The target is a bacterial thioesterase domain-containing protein.

Target sequence: MNPYEGGKRIAELGSKRINNLLISSSAAYLSDYINMPEAVWFGDNIPPTLVLEMTTSCINQGWNGIVNGGFTAKLIDLVGGTAAAVVADQQFDKMIVLKHSELDYHMAIPINKTILTVAQVESVEAENRAITTLVRVMSTDKTTVYTTGTLFLRIIDFVRLSNENSLRT

Starting nanobody, numbered sequentially along the chain: EVQLVESGGGVVQPGGSLRLSCAASGSISSRNIMAWYRQAPGKQRELVALIYSTGGGQSADSVKGRFTISRVNAKDTVYLQMNSLRPEDTALYYCYMAIFDRLGTNKYWGQGTLVTVSS

Predicted structure:
Amino acid sequence: MNPYEGGKRIAELGSKRINNLLISSSAAYLSDYINMPEAVWFGDNIPPTLVLEMTTSCINQGWNGIVNGGFTAKLIDLVGGTAAAVVADQQFDKMIVLKHSELDYHMAIPINKTILTVAQVESVEAENRAITTLVRVMSTDKTTVYTTGTLFLRIIDFVRLSNENSLRT
Amino acid sequence: EVQLVESGGGVVQPGGSLRLSCAASGSISSRNIMAWYRQAPGKQRELVALIYSTGGGQSADSVKGRFTISRVNAKDTVYLQMNSLRPEDTALYYCYMAIFDRLGTNKYWGQGTLVTVSS
């Protein structure tokens, strides 16, 4: 099965906002050897889906032989947040911010393992300006689910800093 | 173990209207997305419209403004209101449901209902 059939690299969507996000967040993903521009968007799938494939290594390690739990949380945030950002951009011409996340660690991820991080848009609530994404970090044959996350994001017009009255959800 | 049954297809003249229905039965969790797809002869199956369990609906660009998706969660039923029908809308229309669980997403298809737009 080819998990990338029918998809399009996130960097090739032609979206200025998504391209700017990839550029502005590049230090975050490159420092851990996460190649976010290679993630593949399946916008015509239901649920809408973003997939990133990577191979873990000692750069991602926590305890000897296994991936750092903090790295896994970052991976989930990046892939799940980007899936929501694409939806917010395409459907509302808006940005997103994370409001809440829930993570369940089921199994340790070995280093030197090729894994999939699969984010799916579970719900869009236009009235409440909310997007929920479900993220799974799994083996390439999809038989082992290492970690799951649910991200709760808000659709926003812009982010203002330096003044509480400028922060919006 | 989820079954989707479409109804409401038929033959209609250009400019006419039809309303498709799809009733879902079986073990259906509230965490789901319903959608309509269509496939014309010799063409690839394409998404027509989707609707989240929270009521956010979206139609494909090719039918935007003419087709509207809606659902009644208490009945696990999705509808597609098709207005201003054109000959190019002729296709087999499929109901689709994606149900989320811990290990993955389960995907279900109906058998389809035929819509023919011709004079």

All structures and binding effects described here are computed predictions, and none has been measured.

## Position 50

What does L50Y, in the binder's CDR2, do? Predicted binding is greatly improved, and this candidate becomes the working design. Leucine touches only target Ile46. Tyrosine keeps that contact, reaches target Pro48 and hydrogen-bonds to target Gln91, so its larger ring probably covers this nonpolar loop more fully. Elsewhere, binder Tyr37 gains a hydrogen bond to the Ile46 backbone.

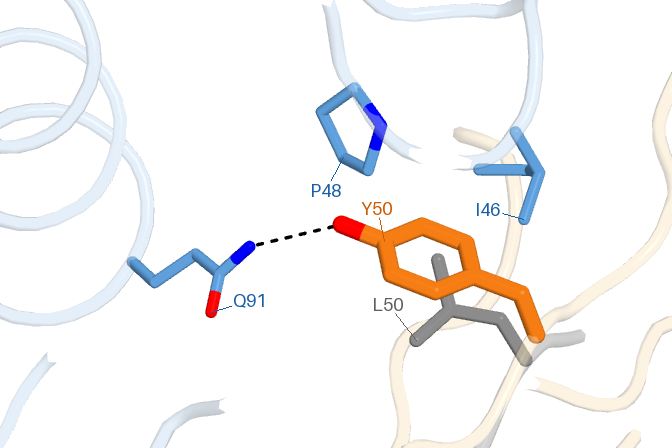
L50Y, with the old side chain in gray, the new one in orange and target Ile46, Pro48 and Gln91 in blue. The close-ups each come from a single predicted structure, whose polar contacts are dashed; the text counts only contacts that most of the models share.

## Positions 50 and 100

How does Y50L fare together with F100L in CDR3? The candidate is predicted to bind far worse. Returning to Leu50 gives up target Pro48 and Gln91, while binder Leu100 still meets target Pro47, Glu122 and Leu134, as phenylalanine does. Undoing the earlier gain could explain the drop, so the effect of F100L itself is unknown.

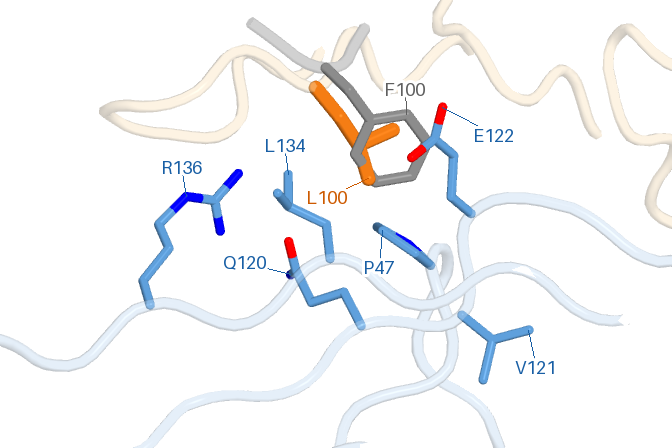
F100L beside target Pro47, Glu122 and Leu134.

## Position 103

What follows from L103Q in CDR3? Predicted binding is reduced. Leucine rests against target Val145, and its backbone hydrogen-bonds to target Arg136, whereas glutamine makes no lasting contact. Binder Gly104 also loses its bond to Arg136. A nonpolar side chain here probably helps seat this stretch of backbone.

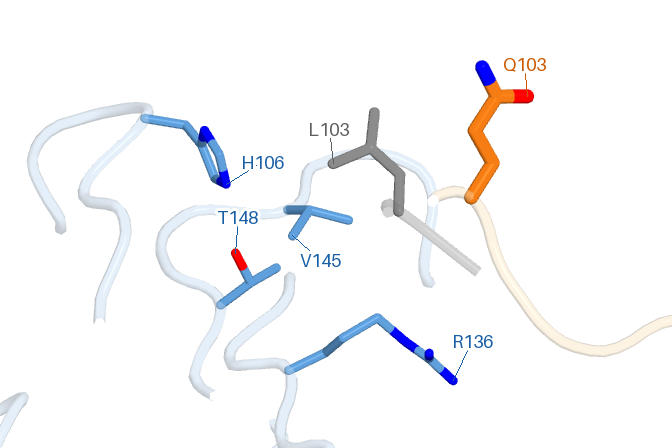
L103Q near target His106, Arg136 and Val145.

## Positions 52 and 102

What happens when Y52T in CDR2 is paired with R102T in CDR3? The pair outperforms the working design in silico, and both swaps are carried forward.

Binder Tyr52 lies along the target strand from Val121 to Val124. The smaller threonine gives up Val121 but hydrogen-bonds to the Val124 backbone, as binder Gly56 now does too, which suggests a closer fit to the strand. At binder position 102, a hydrogen bond to target His106 gives way to a backbone bond to target Arg136. Neither swap is tested alone, so the credit cannot be divided. The gain comes even though binder Tyr50 loses its bond to target Gln91.

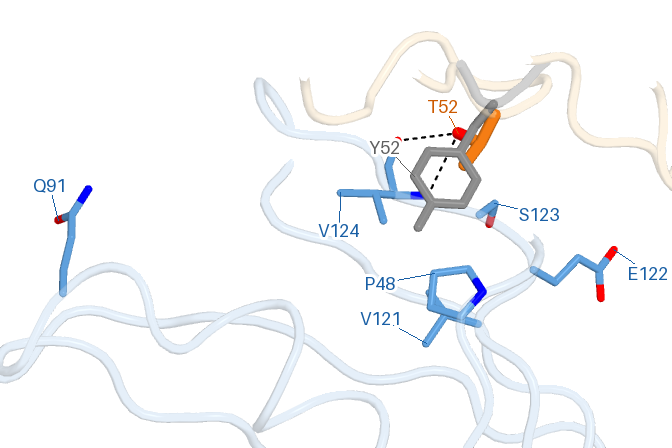
Y52T alongside target Val121, Glu122, Ser123 and Val124.

## Position 31

How does the binder respond to R31G in CDR1? It is predicted to bind much more weakly. Arginine forms a salt bridge with target Glu122, which glycine cannot supply. The candidate has no reliable placement on the target, so the lost charge pair is only a likely cause, and added loop flexibility may contribute.

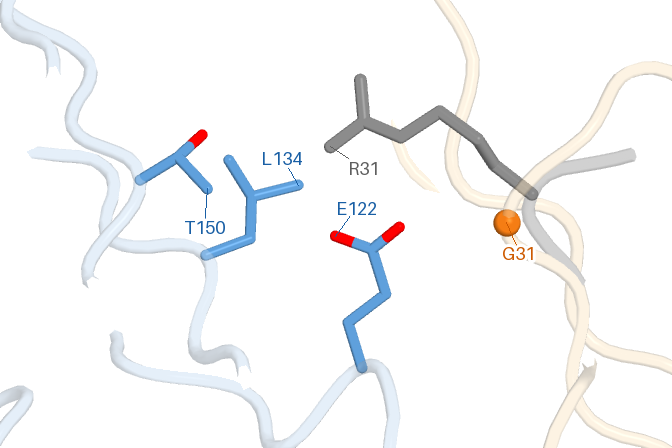
R31G laid onto the earlier design's pose, with target Glu122, Leu134 and Thr150.

## Positions 103 and 104

What do L103F and G104Q do side by side in CDR3? Predicted binding is improved, and both enter the working design. Phenylalanine keeps leucine's contact with target Val145 and adds target His106, plausibly because a broad ring can span both. Binder Gln104 makes the same backbone hydrogen bond to target Arg136 as glycine. The new contact points toward Phe103, but glutamine could also stiffen the loop, and the two effects are not separated.

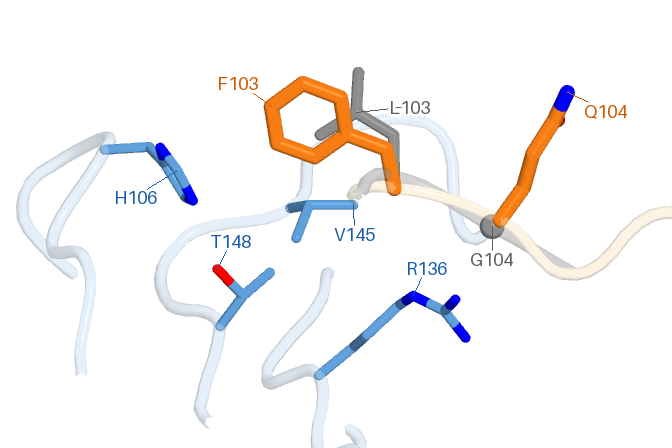
L103F and G104Q with target His106, Arg136 and Val145.

## Positions 56 and 96

Where does G56W in CDR2, combined with Y96F in CDR3, leave the binder? Predicted binding is essentially unchanged, and neither swap is kept. Tryptophan lies against target Val87 and Val124, but the hydrogen bonds from binder positions 52 and 56 to the Val124 backbone disappear. Binder Phe96 still touches target Ile46, though it lacks the hydroxyl that bonds to that residue's backbone. New nonpolar contact may roughly offset the lost bonds.

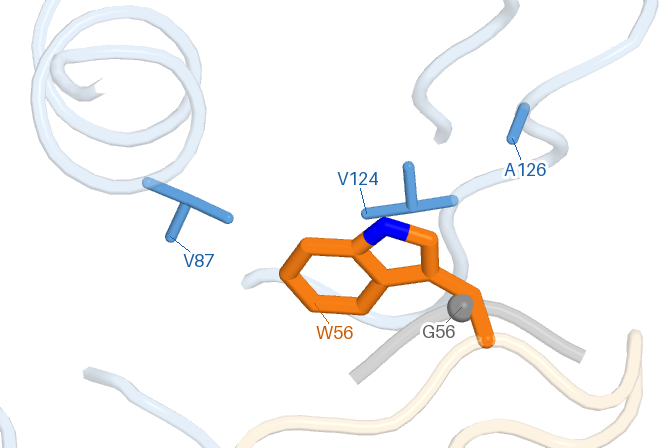
G56W near target Val87, Val124 and Ala126.

## Positions 56 and 105

What is the effect of G56D along with T105I in CDR3? The candidate underperforms by a wide margin in silico. Binder Thr105 hydrogen-bonds to target Gln120 and Arg136. Isoleucine touches target Pro47 and Gln120 but makes neither bond. Binder Asp56 exchanges glycine's bond to target Val124 for one to the backbone of target Ala126, and binder Thr52 also lets go of Val124. Either disturbed site could account for the drop.

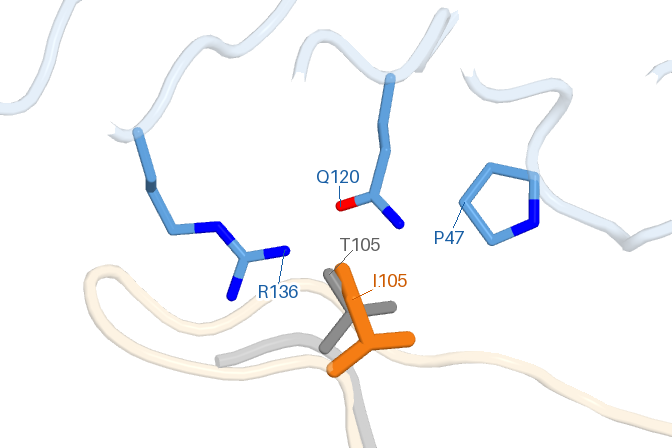
T105I among target Pro47, Gln120 and Arg136.

## Positions 35 and 104

How do A35Y in CDR1 and Q104E in CDR3 perform together? Predicted binding is sharply reduced, and no dependable bound arrangement emerges. Binder Ala35 only grazes target Ile46, yet there may be too little room there for tyrosine. Binder Gln104 holds target Arg136 through its backbone, which glutamate could in principle also do. Crowding is a plausible cause, but the added charge cannot be ruled out.

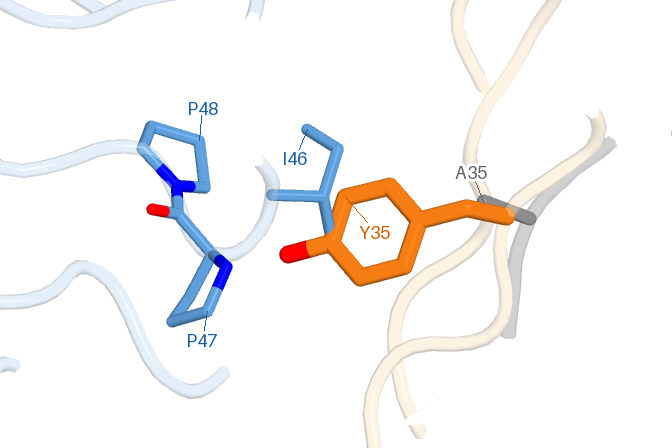
A35Y superimposed on the earlier design's pose, beside target Ile46, Pro47 and Pro48.

## Position 57

What comes of G57N in CDR2? The candidate is predicted to bind about as well as the working design, which keeps its glycine. Neither residue makes a persistent contact with the target, which may explain the tolerance. Binder Thr54 loses a hydrogen bond to the backbone of target Glu125 at no evident cost.

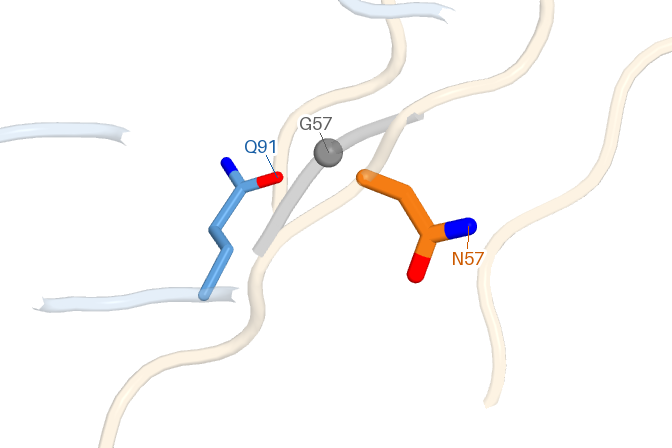
G57N shown with target Gln91.

## Position 33

What does I33R in CDR1 change? The candidate is predicted to bind far more weakly, and its position on the target is uncertain. Isoleucine sits against target Ile46, Pro47 and Glu122. Arginine might seem a natural partner for that glutamate, but it would also bring a long, charged side chain against two nonpolar residues. That mismatch probably outweighs any attraction.

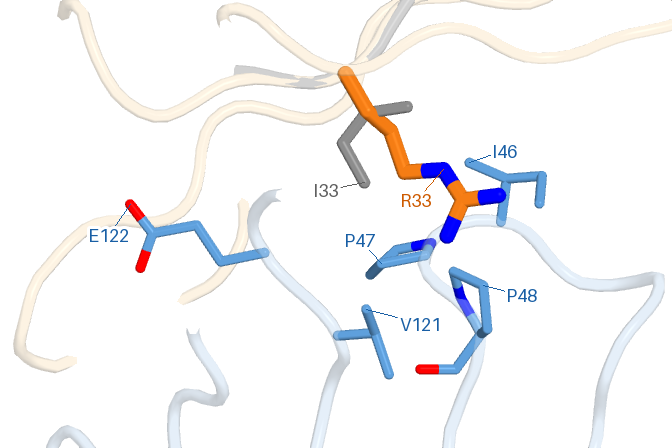
I33R placed on the earlier design's pose, with target Ile46, Pro47 and Glu122.

## Position 96

How does Y96D compare with the working design? It underperforms heavily in silico, with no trustworthy model of the complex. Tyrosine both leans on target Ile46 and hydrogen-bonds to its backbone. Phenylalanine is tolerated here, at least alongside G56W, so losing the ring or burying a charge is a likelier problem than losing the hydroxyl.

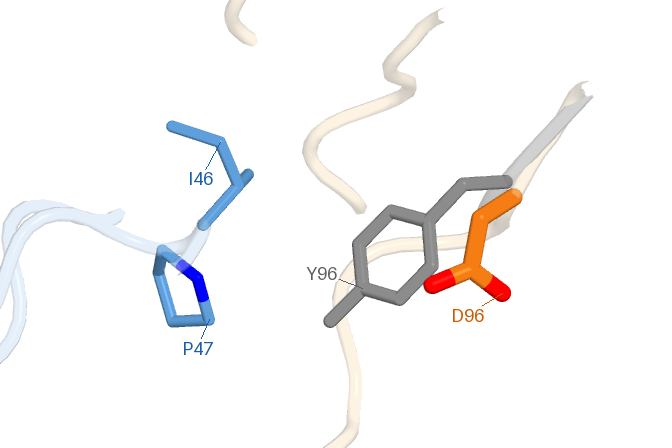
Y96D overlaid on the earlier design's pose, next to target Ile46 and Pro47.

## Positions 56 and 100

What results from G56L plus F100K? Predicted binding is greatly reduced, and the binder cannot be placed with confidence. In the working design, Phe100 nestles among target Pro47, Gln120, Glu122 and Leu134, while Gly56 bonds backbone to backbone with target Val124. Lysine may be a poor substitute for a flat ring, and leucine may disturb the backbone pairing. Their separate shares are unknown.

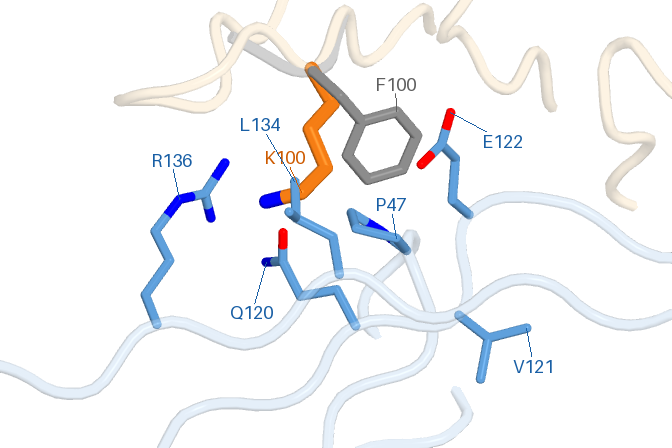
F100K laid onto the earlier design's pose, among target Pro47, Gln120, Glu122 and Leu134.

## Positions 31 and 105

How does a candidate carrying R31E and T105G behave? It is predicted to bind much worse, with no well-defined docking position. Glutamate replaces the arginine that pairs with target Glu122, probably turning attraction into repulsion. Glycine removes the threonine side chain from its place by target Pro47, Gln120 and Arg136. Both could hurt, and the result fits the earlier losses involving these positions.

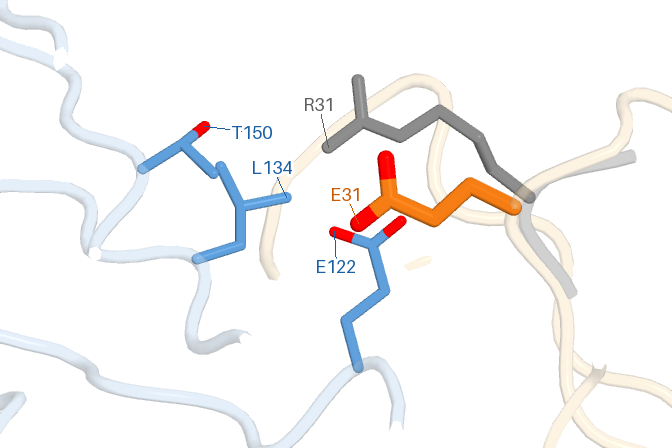
R31E superimposed on the earlier design's pose, near target Glu122, Leu134 and Thr150.

## Position 35

What happens with A35P? Predicted binding is strongly reduced, and no convincing complex is found. Alanine's faint contact with target Ile46 does not explain so large an effect. Proline restricts the backbone and lacks an amide hydrogen, so it may distort the nanobody itself.

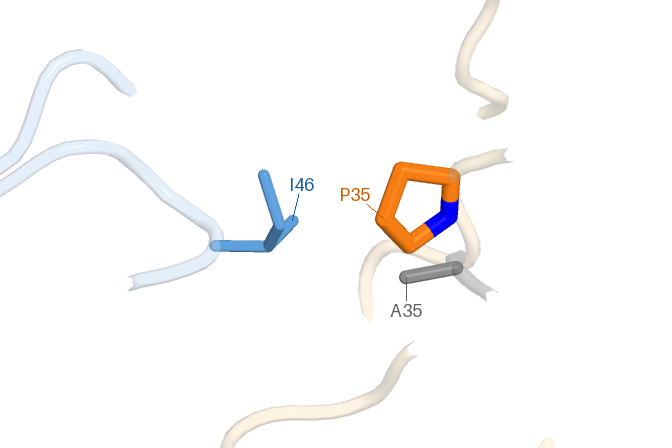
A35P beside target Ile46.

## Position 105

What does T105E do on its own? The candidate falls far short of the working design in silico. Threonine touches target Pro47 and hydrogen-bonds to target Gln120 and Arg136, but glutamate finds no stable contact despite the nearby positive charge. Binder Phe103 also loses target His106, and binder Gln104 loses its bond to Arg136. Together with the isoleucine and glycine candidates, this suggests a site suited to a small, neutral hydrogen-bonding side chain.

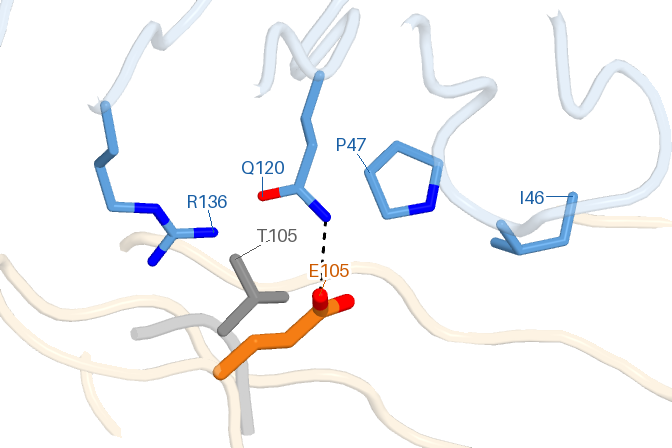
T105E with target Ile46, Pro47, Gln120 and Arg136.

## What the predictions favor

The best design overall carries L50Y, Y52T, R102T, L103F and G104Q. It is predicted to bind far more tightly than the starting nanobody, through a confidently modelled interface.

Its sequence: EVQLVESGGGVVQPGGSLRLSCAASGSISSRNIMAWYRQAPGKQRELVAYITSTGGGQSADSVKGRFTISRVNAKDTVYLQMNSLRPEDTALYYCYMAIFDTFQTNKYWGQGTLVTVSS

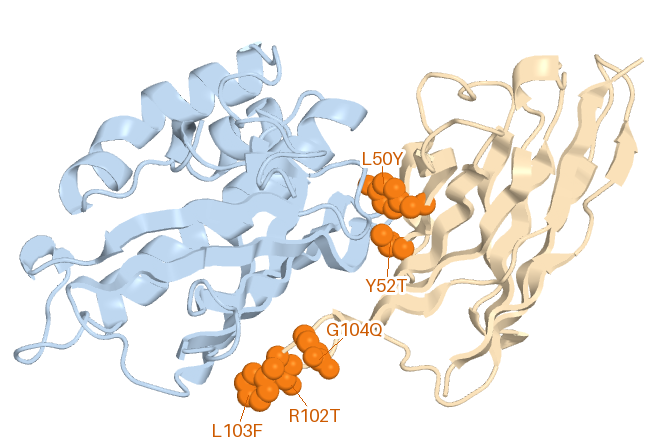
The whole final complex, with the target in pale blue, the binder in pale orange and side chains that differ from the start as orange spheres.

Around the target's Ile46, Pro47 and Pro48 loop, the predictions favor nonpolar and aromatic cover from binder Ile33, Tyr50, Tyr96 and Phe100, with binder Tyr37 hydrogen-bonding to the loop's backbone. Tyrosine at position 50 is the only gain traced to a single swap. Beside this patch, they favor a positive partner for target Glu122, supplied by binder Arg31.

Along the target strand at Val124, the favored design uses small residues that hydrogen-bond to the backbone: binder Thr52, Thr54 and Gly56. Near target Arg136, it offers the backbone of binder residues 101, 102 and 104, supported by a compact, polar Thr105. Binder position 103 appears to need a nonpolar side chain against target Val145, with phenylalanine also reaching target His106.

The predictions argue against charge at binder positions 33, 96 and 105, removal of Arg31, glutamine at 103 and proline at 35. Tyrosine at 35 and lysine at 100 are also suspect, though seen only in paired swaps. An opposite charge nearby on the target is not enough reason to give up a side chain that already fits.